# Fitting an antibody Fv to a Phd/YefM antitoxin

The target is a Phd/YefM family antitoxin from a type II toxin-antitoxin system of Pseudomonadota. The binder is an antibody Fv with chains VH and VL, each numbered sequentially.

Target sequence: PRKTQTLESDHWTVAGAKARLSEVIERAQSDPQIITRHGKPSVVMVSAQEWARKTVRKGTLAEFLMASP

Starting Fv: VH: EVQLQQSGAELVRPGASVKLSCTASGFDIISRNLHWVKQRPEQGLEWIGRILAILGIIEYDPSFQGKATITADTSSNTAYLELSSLTSEDTAVYYCTRFGMAGGRLLAYWGQGTSVTVSS VL: DIQMTQSPASLSASVGETVTITCRASGNIDNKLAWYQQKQGKSPQLLVYNANKLADGVPSRFSGSGSGTQYSLKINSLQPEDFGSYYCQHGISFSALTFGGGTKLEVK

Folding the sequences together gives this model.
């Protein structure tokens, strides 16, 4: 029951994301979803609308992913 | 359980600045849109702006440009709203809020609000 | 820039009555509209989202309807706990939130 899906989780294993891809996409319409590999953030899924609204902050995603513990 | 806990009431003088905080528990703010909303008596709810730290996005309503500064400290899971050059029109309750979707359902979480009173 | 015009600004009603509150959007919002209830001294609470979907735990006497630029919140058979303020809102999580001016629902 620890991994019962709740609204508050935004991290997914690759297997979890694959199994529930439609849900991951749905949640990404509200907030980015993070897909992990080996416990580390690997991919950030964002809605196309949010991506289109991005301005001049082109480096911050890569920096965040590299700085994650 | 998701909570947004806001800092306590503020009584400040005109012309001063104030910095309000909103600390999240039950989720990480780095990857969530977090909004600030102002509510003056009789004026209803006004959107101030939002922060989405993972993408480096901070947006403000044009009427709050230069008045409000939104920041976040992801290590403490806390967002901040700073208001500058305070006037009586800044007297209000300020809320932080976030939303989420699960199973086609929307959930909305609001902080308890922080009262700011600007008086001479 | 979507503006939300909410009416009426205030409304008096008795327990058991049915009331309707409306919002008009200045342009297409494609049912992306929420309704909130706010009781004195409390944070807003979500009632309806996507124009006509009830939030979890909201009694079925509340219903939302509308499309395009015209939306309504209906409260059937008012209960004592329903008195307070109501707001419509466009925009969720993606950009600016835009609120209607509010409706204060008072006991007659």
């Amino acid at each position: 029951p620890r991994k019962t899906q709740t609204l508050e989780s935004d991290h997914w294993t690759v297997a979890g994301a694959k199994a529930r891809l439609s849900e991951v996409i749905e949640r990404a319409q509200s907030d980015p979803q993070i897909i992990t590999r080996h416990g580390k953030p690997s991919v950030v899924m964002v809605s196309a609308q949010e991506w289109a609204r991005k301005t001049v902050r082109k480096g911050t995603l890569a920096e965040f992913l590299m700085a994650s513990p | 359980e998701v909570q947004l806990q806001q800092s306590g009431a503020e009584l400040v003088r005109p012309g001063a600045s104030v910095k309000l905080s909103c600390t999240a528990s039950g989720f990480d703010i780095i990857s969530r849109n977090l909004h600030w909303v102002k509510q003056r008596p009789e004026q209803g709810l006004e959107w101030i702006g939002r922060i989405l730290a993972i993408l480096g996005i901070i947006e403000y309503d044009p009427s709050f440009q230069g008045k409000a500064t939104i920041t976040a400290d992801t290590s403490s899971n806390t967002a901040y709203l700073e208001l500058s050059s305070l006037t009586s029109e800044d007297t209000a309750v300020y809320y932080c809020t976030r939303f989420g979707m699960a199973g086609g359902r929307l959930l909305a979480y609001w902080g308890q609000g922080t009262s700011v009173t600007v008086s001479s | 820039d979507i503006q939300m015009t909410q009416s009426p600004a205030s409304l008096s009603a008795s327990v058991g009555e049915t009331v309707t509150i409306t919002c008009r959007a200045s342009g297409n919002i494609d049912n992306k509209l929420a309704w909130y209830q706010q009781k004195q001294g409390k944070s807003p609470q979500l009632l309806v989202y996507n124009a006509n979907k009830l939030a979890d735990g909201v009694p079925s006497r509340f219903s939302g309807s509308g499309s395009g630029t015209q939306y309504s919140l209906k409260i059937n058979s008012l209960q004592p706990e329903d008195f307070g303020s109501y707001y419509c809102q466009h925009g969720i999580s993606f950009s600016a939130l835009t609120f209607g001016g509010g409706t204060k629902l008072e006991v007659k």

The target site includes helical residues E8, R27, Q29, S30, E50, R53 and K54, strand residues I34 and V44, and loop residues S9, D10, D31, P32 and V46.

All structures and outcomes here are computed, and no binding has been measured. Each variant is built on, and compared with, the best design so far, called the template. The first template is the starting Fv, which the model cannot place reliably on the target.

## 1. VH L52R

The predicted effect of VH L52R on binding, judged against the template, is a reduction. A hydrophobic side chain in CDR-H2 becomes long and cationic. Neither design docks convincingly, so no contact explains the decline.

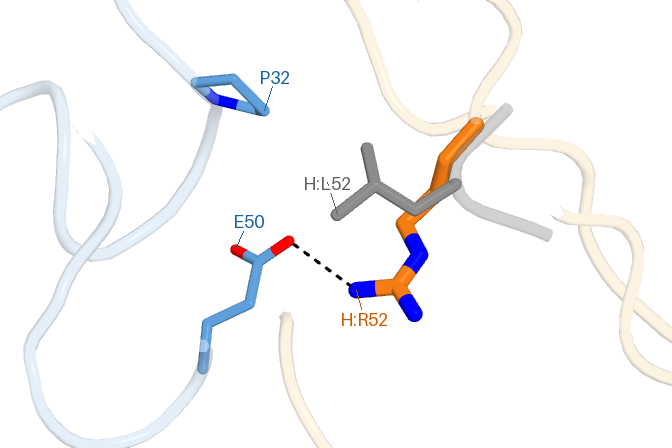
VH L52R near target P32 and E50, with the old side chain gray, the new one orange and target residues blue. In every panel, a dashed line is a polar contact in that particular model; the discussion ignores those that don't recur across predictions.

## 2. VH I58L + R98N

The VH I58L + R98N change is predicted to be neutral for binding. It swaps isomers in CDR-H2 and removes a charge from CDR-H3, but the Fv's placement remains uncertain.

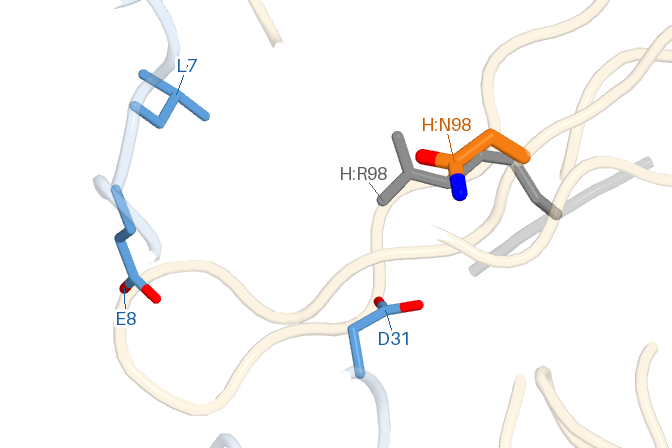
VH R98N with target L7, E8 and D31.

## 3. VH R50F + G104Y

The VH R50F + G104Y variant is expected to bind about as well as the template. Aromatic rings in CDR-H2 and CDR-H3 offer more surface for packing, yet no dependable pose emerges.

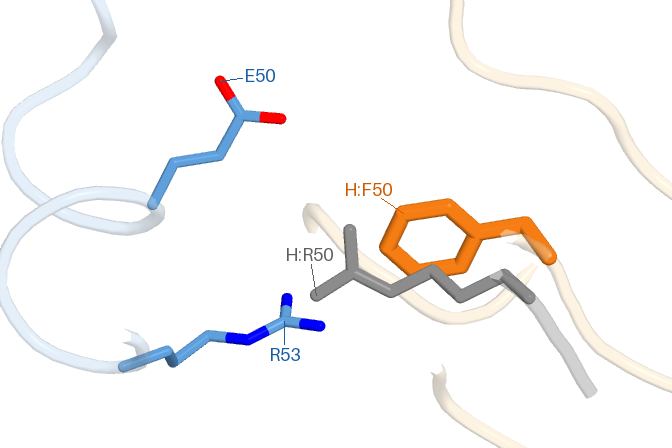
VH R50F with target E50 and R53.

## 4. VH R32G

The modelled effect of VH R32G on binding is neutral. CDR-H1 loses a charged side chain, but without a settled interface this says little about the arginine's worth.

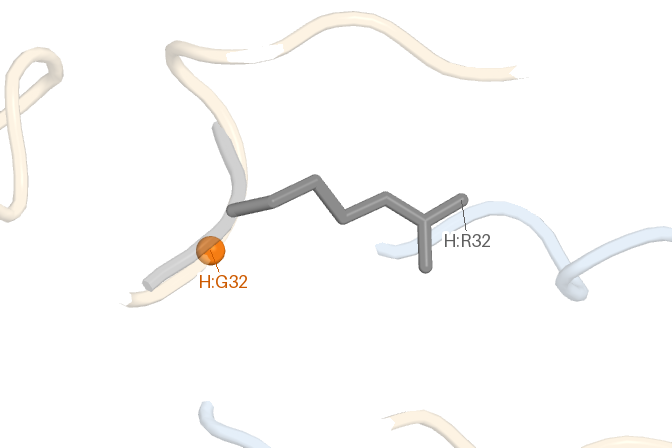
VH R32G, with the template superposed on the variant's pose and no target residue close enough to draw.

## 5. VH R105F

The VH R105F change is predicted to help binding greatly. The Fv now takes a defined pose, with VH F105 of CDR-H3 resting on target S30. A flat, uncharged ring is probably easier to bury against this small residue than arginine, which must shed water from its charge. This variant becomes the template.

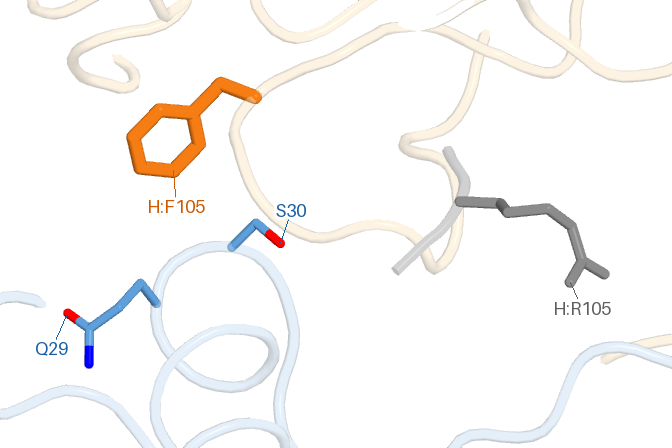
VH R105F with target Q29 and S30, the earlier binder superposed on the variant's pose.

## 6. VH A102G + VL F94P

The VH A102G + VL F94P variant is expected to bind more tightly than the template. In CDR-H3, VH A102 has no persistent contact, and glycine only grazes target R27. In CDR-L3, VL F94 lies against target S30 and E50, while proline keeps just E50.

Target R53 gains packing from VH E59 and a hydrogen bond from VL S95. Glycine loosens a backbone and proline restricts it, so either might help reseat the loops. Both mutations are carried forward.

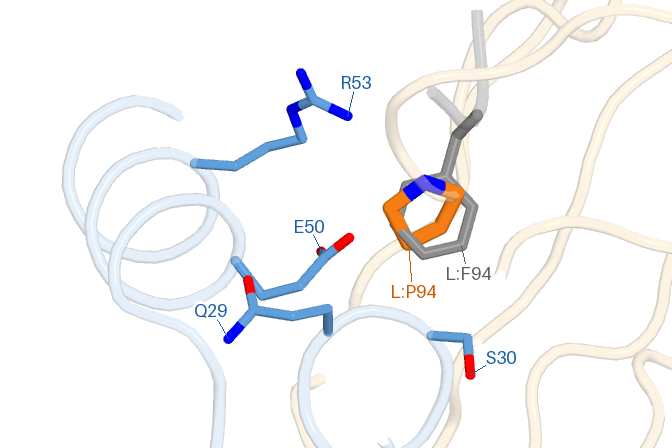
VL F94P with target Q29, S30, E50 and R53.

## 7. VH S31I + R98Q + F105Y + VL S95D

The computed effect of VH S31I + R98Q + F105Y + VL S95D on binding is neutral. VH S31I trades a hydrogen bond to target D10 for packing on target I34, and VH 98 makes no lasting contact in either form. VH Y105 preserves the ring's packing on target Q29 and S30 and adds a hydrogen bond to the Q29 backbone.

VL S95D turns a hydrogen bond with target R53 into a salt bridge, while VH E59 loses its own bridge and packing there. Gains and losses appear to cancel, and the template stays.

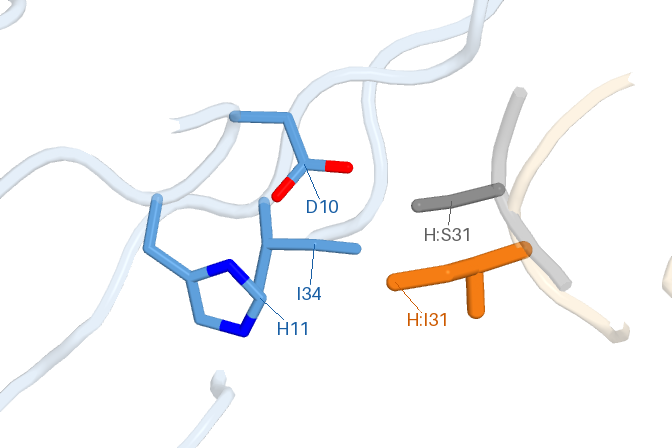
VH S31I with target D10, H11 and I34.

## 8. VH R32Y + R50Y + L52M + G103K

The VH R32Y + R50Y + L52M + G103K change is predicted to hurt binding severely. VH R32 forms salt bridges with target D10 and D31, whereas tyrosine merely leans on D31. VH R50Y reduces a salt bridge with target E50 to a hydrogen bond, though it removes a positive charge near target R53. VH L52M extends packing from target P32 to V46, and VH G103K loses faint contact with target R27 and S30.

The pose moves, and VH N33 loses a hydrogen bond to target D31. Poorer pairing with the target's acids is a plausible cause, though no mutation is isolated.

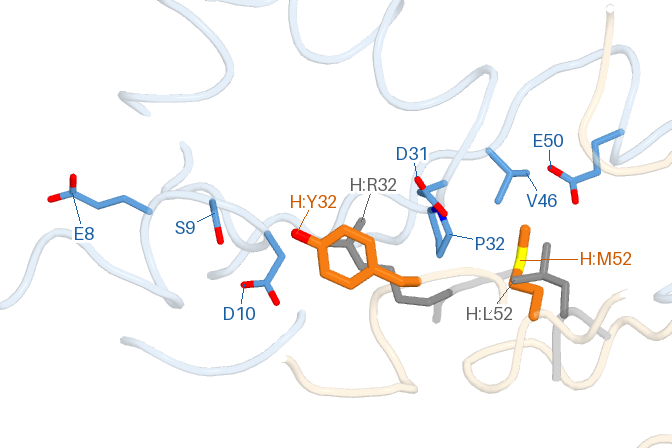
VH R32Y + L52M with target E8, S9, D10, D31, P32, V46 and E50.

## 9. VL N31G

The VL N31G variant is expected to bind about as well as the template. Neither residue at this CDR-L1 position engages the target consistently, which may explain the indifference. The template is unchanged.

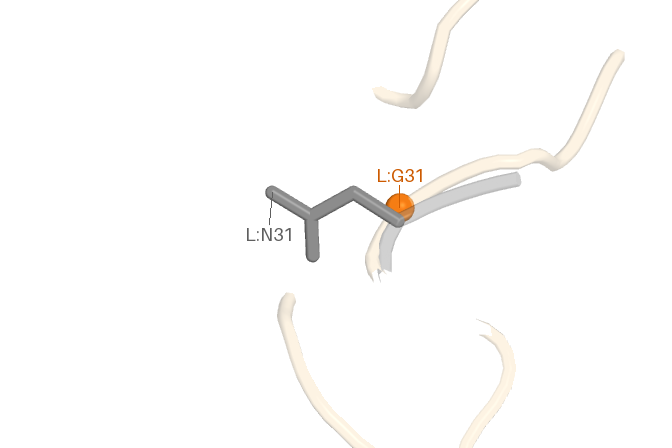
VL N31G, with no target residue close enough to draw.

## 10. VH I54Y + F99L

The predicted effect of VH I54Y + F99L on binding is a large reduction. VH 54 in CDR-H2 still meets target V44, and VH 99 in CDR-H3 still meets target S30. VL P94 gains contact with S30, while VH E59 stops packing on target R53. These modest differences do not explain so large a drop, though the altered side-chain shapes may fit less well.

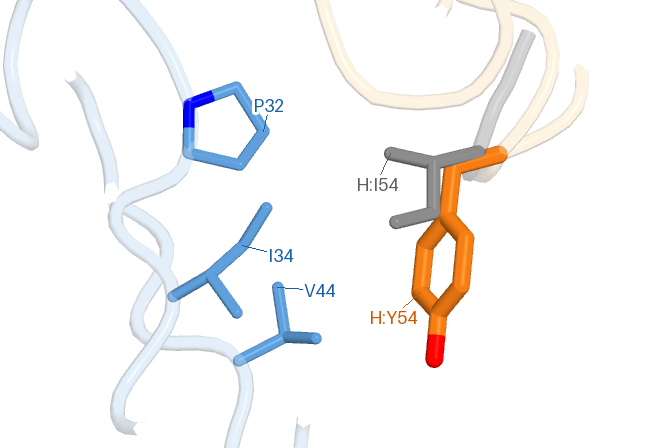
VH I54Y with target P32, I34 and V44.

## 11. VH R32H + L55D + M101Y + VL S95D

The VH R32H + L55D + M101Y + VL S95D change is predicted to hurt binding badly. The model can no longer place the Fv. In the template, VH R32 pairs with target D10 and D31, VH L55 covers target V46 and K54, VH M101 lies on target E8 and S9, and VL S95 bonds to target R53.

Histidine is largely uncharged, and aspartate is a poor partner for valine, so either could contribute. VL S95D also occurs in neutral variant 7, making it a less likely sole cause.

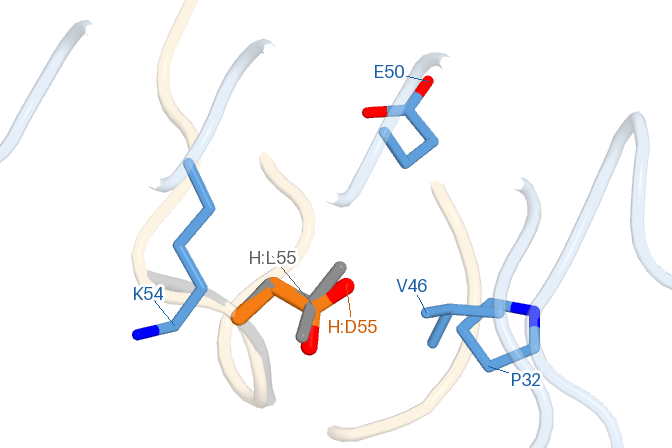
VH L55D with target P32, V46, E50 and K54, the variant superposed on the template's pose.

## 12. VH I57W + F105H

The VH I57W + F105H variant is expected to bind about as well as the template. VH I57 only brushes target E50, K54 and R57, whereas tryptophan lies against E50, W51 and K54. VH H105 keeps packing on target S30 and exchanges packing on Q29 for a hydrogen bond to its backbone.

The Fv shifts, and VH L55 leaves target V46 and K54. VH E59 gains a salt bridge to target K54 but approaches the like-charged E50. The added surface seems to be offset, and neither mutation is kept.

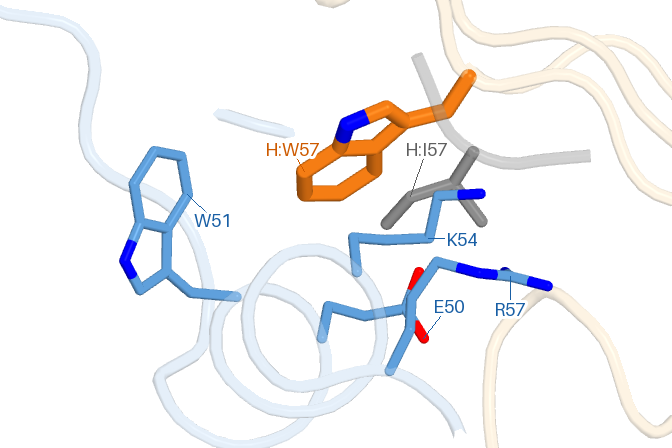
VH I57W with target E50, W51, K54 and R57.

## 13. VH R50H + I54F + G56E + I57L

The modelled effect of VH R50H + I54F + G56E + I57L on binding is a reduction. All four lie in CDR-H2. VH R50H replaces the salt bridge to target E50 with a glancing contact, and VH G56E loses a slight touch on target R57. VH F54 spreads from target V44 to V46, which VH L55 vacates, and VH L57 settles on target E50 and R53. The new packing may not repay the lost bridge, even with VH N33 now hydrogen bonding to E50.

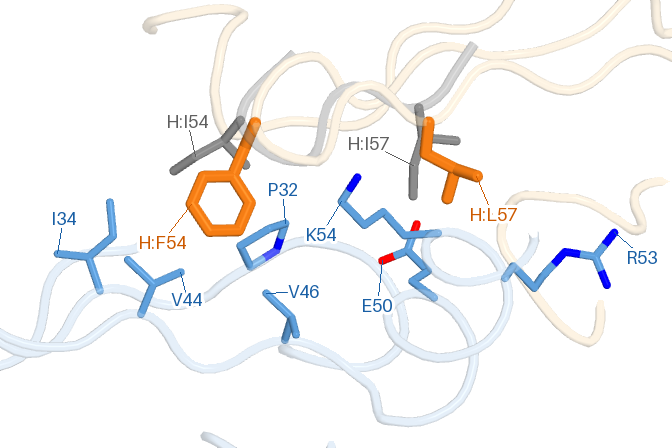
VH I54F + I57L with target P32, I34, V44, V46, E50, R53 and K54.

## 14. VH N33R

The VH N33R change is predicted to hurt binding sharply. VH N33 in CDR-H1 hydrogen bonds to the backbone of target S30 and, through both backbone and side chain, to target D31. Arginine keeps the bonds involving backbone and forms salt bridges with target D31 and E50.

However, VH E59 loses its packing on target R53, VL S95 its hydrogen bond to R53, and VH L55 its contact with target K54. The longer side chain probably disturbs the surrounding fit by more than its charge repays.

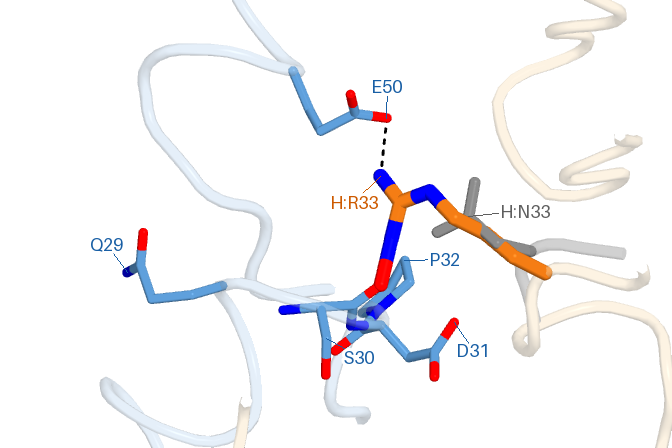
VH N33R with target Q29, S30, D31, P32 and E50.

## 15. VH I54Y + L55R

The VH I54Y + L55R variant is expected to bind less tightly than the template. In a shifted pose, VH Y54 leaves target V44 for P32 and L61. VH R55 gives up leucine's packing on target V46 and K54, instead touching T55 and hydrogen bonding to the backbone of E50, W51 and R53. VL S95 loses its bond to target R53. The new polar bonds seem a poor substitute for hydrophobic cover on the valines.

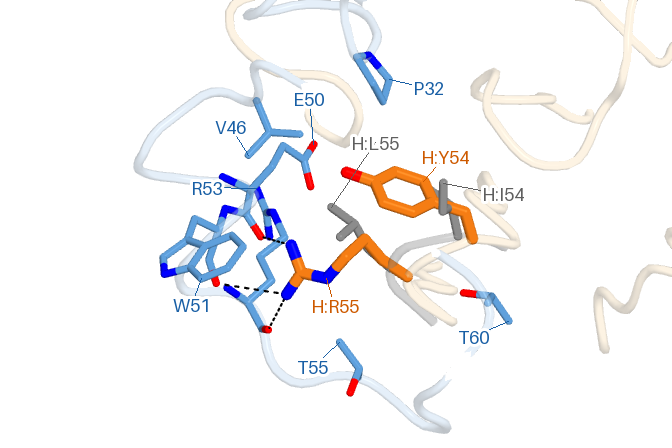
VH I54Y + L55R with target P32, V46, E50, W51, R53, T55 and T60, the template superposed on the variant's pose.

## 16. VH D28T + L34I + M101S + VL N31G

The predicted effect of VH D28T + L34I + M101S + VL N31G on binding is an improvement. VH 28 and 34 in CDR-H1, like VL 31, make no sustained contact before or after. VH M101S gives up target S9 but keeps packing on E8 and a backbone hydrogen bond to R27.

These contacts do not explain the gain. A small polar residue may suit the surroundings of target E8, or CDR-H1 may adjust indirectly; VL N31G alone is neutral. All four mutations are carried forward.

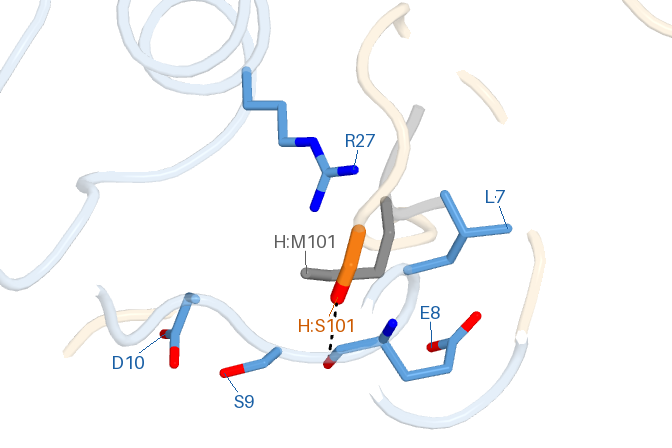
VH M101S with target L7, E8, S9, D10 and R27.

## The resulting Fv

Variant 16 is the best design overall, with a confidently modelled interface and far better predicted binding than the start. It carries VH D28T + L34I + M101S + A102G + R105F and VL N31G + F94P.

Final Fv: VH: EVQLQQSGAELVRPGASVKLSCTASGFTIISRNIHWVKQRPEQGLEWIGRILAILGIIEYDPSFQGKATITADTSSNTAYLELSSLTSEDTAVYYCTRFGSGGGFLLAYWGQGTSVTVSS VL: DIQMTQSPASLSASVGETVTITCRASGNIDGKLAWYQQKQGKSPQLLVYNANKLADGVPSRFSGSGSGTQYSLKINSLQPEDFGSYYCQHGISPSALTFGGGTKLEVK

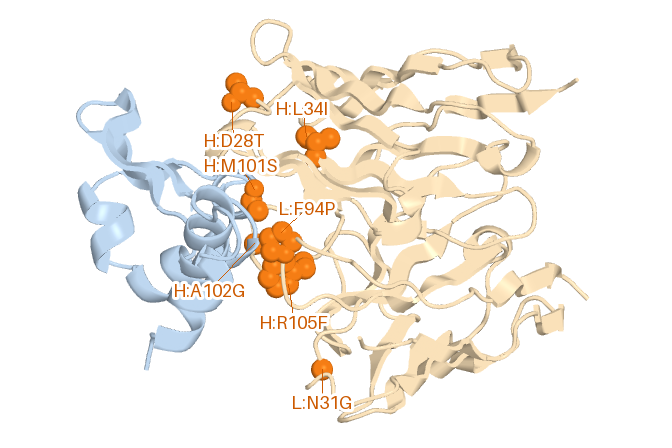
The final complex, with the target pale blue, the binder pale orange and side chains that differ from the start as orange spheres.

## What this target wants

The predictions favor an uncharged ring at VH 105, over target Q29 and S30. Phenylalanine gives the clearest isolated gain, and tyrosine and histidine appear tolerated in combinations. VH F99 and the backbone of VH G104 also engage target S30.

The target's acids take cations and hydrogen-bond donors: VH S31 and R32 at D10, VH R32 and N33 at D31, VH R50 at E50, and VH R98 and Y109 at E8. Small VH S101 also lies against target E8, VL P94 rests on target E50, and acidic VH E59 pairs with target R53. Aliphatic VH L52, I54 and L55 cover target P32, V44 and V46, respectively.

The predictions argue most directly against arginine at VH 33. Once the Fv is docked, they also disfavor replacing VH R32 or R50, placing an aromatic at VH 54, or putting a charge at VH 55, although that evidence comes from combined mutations. New salt bridges or extra bulk seem to bring no benefit when they displace neighboring contacts.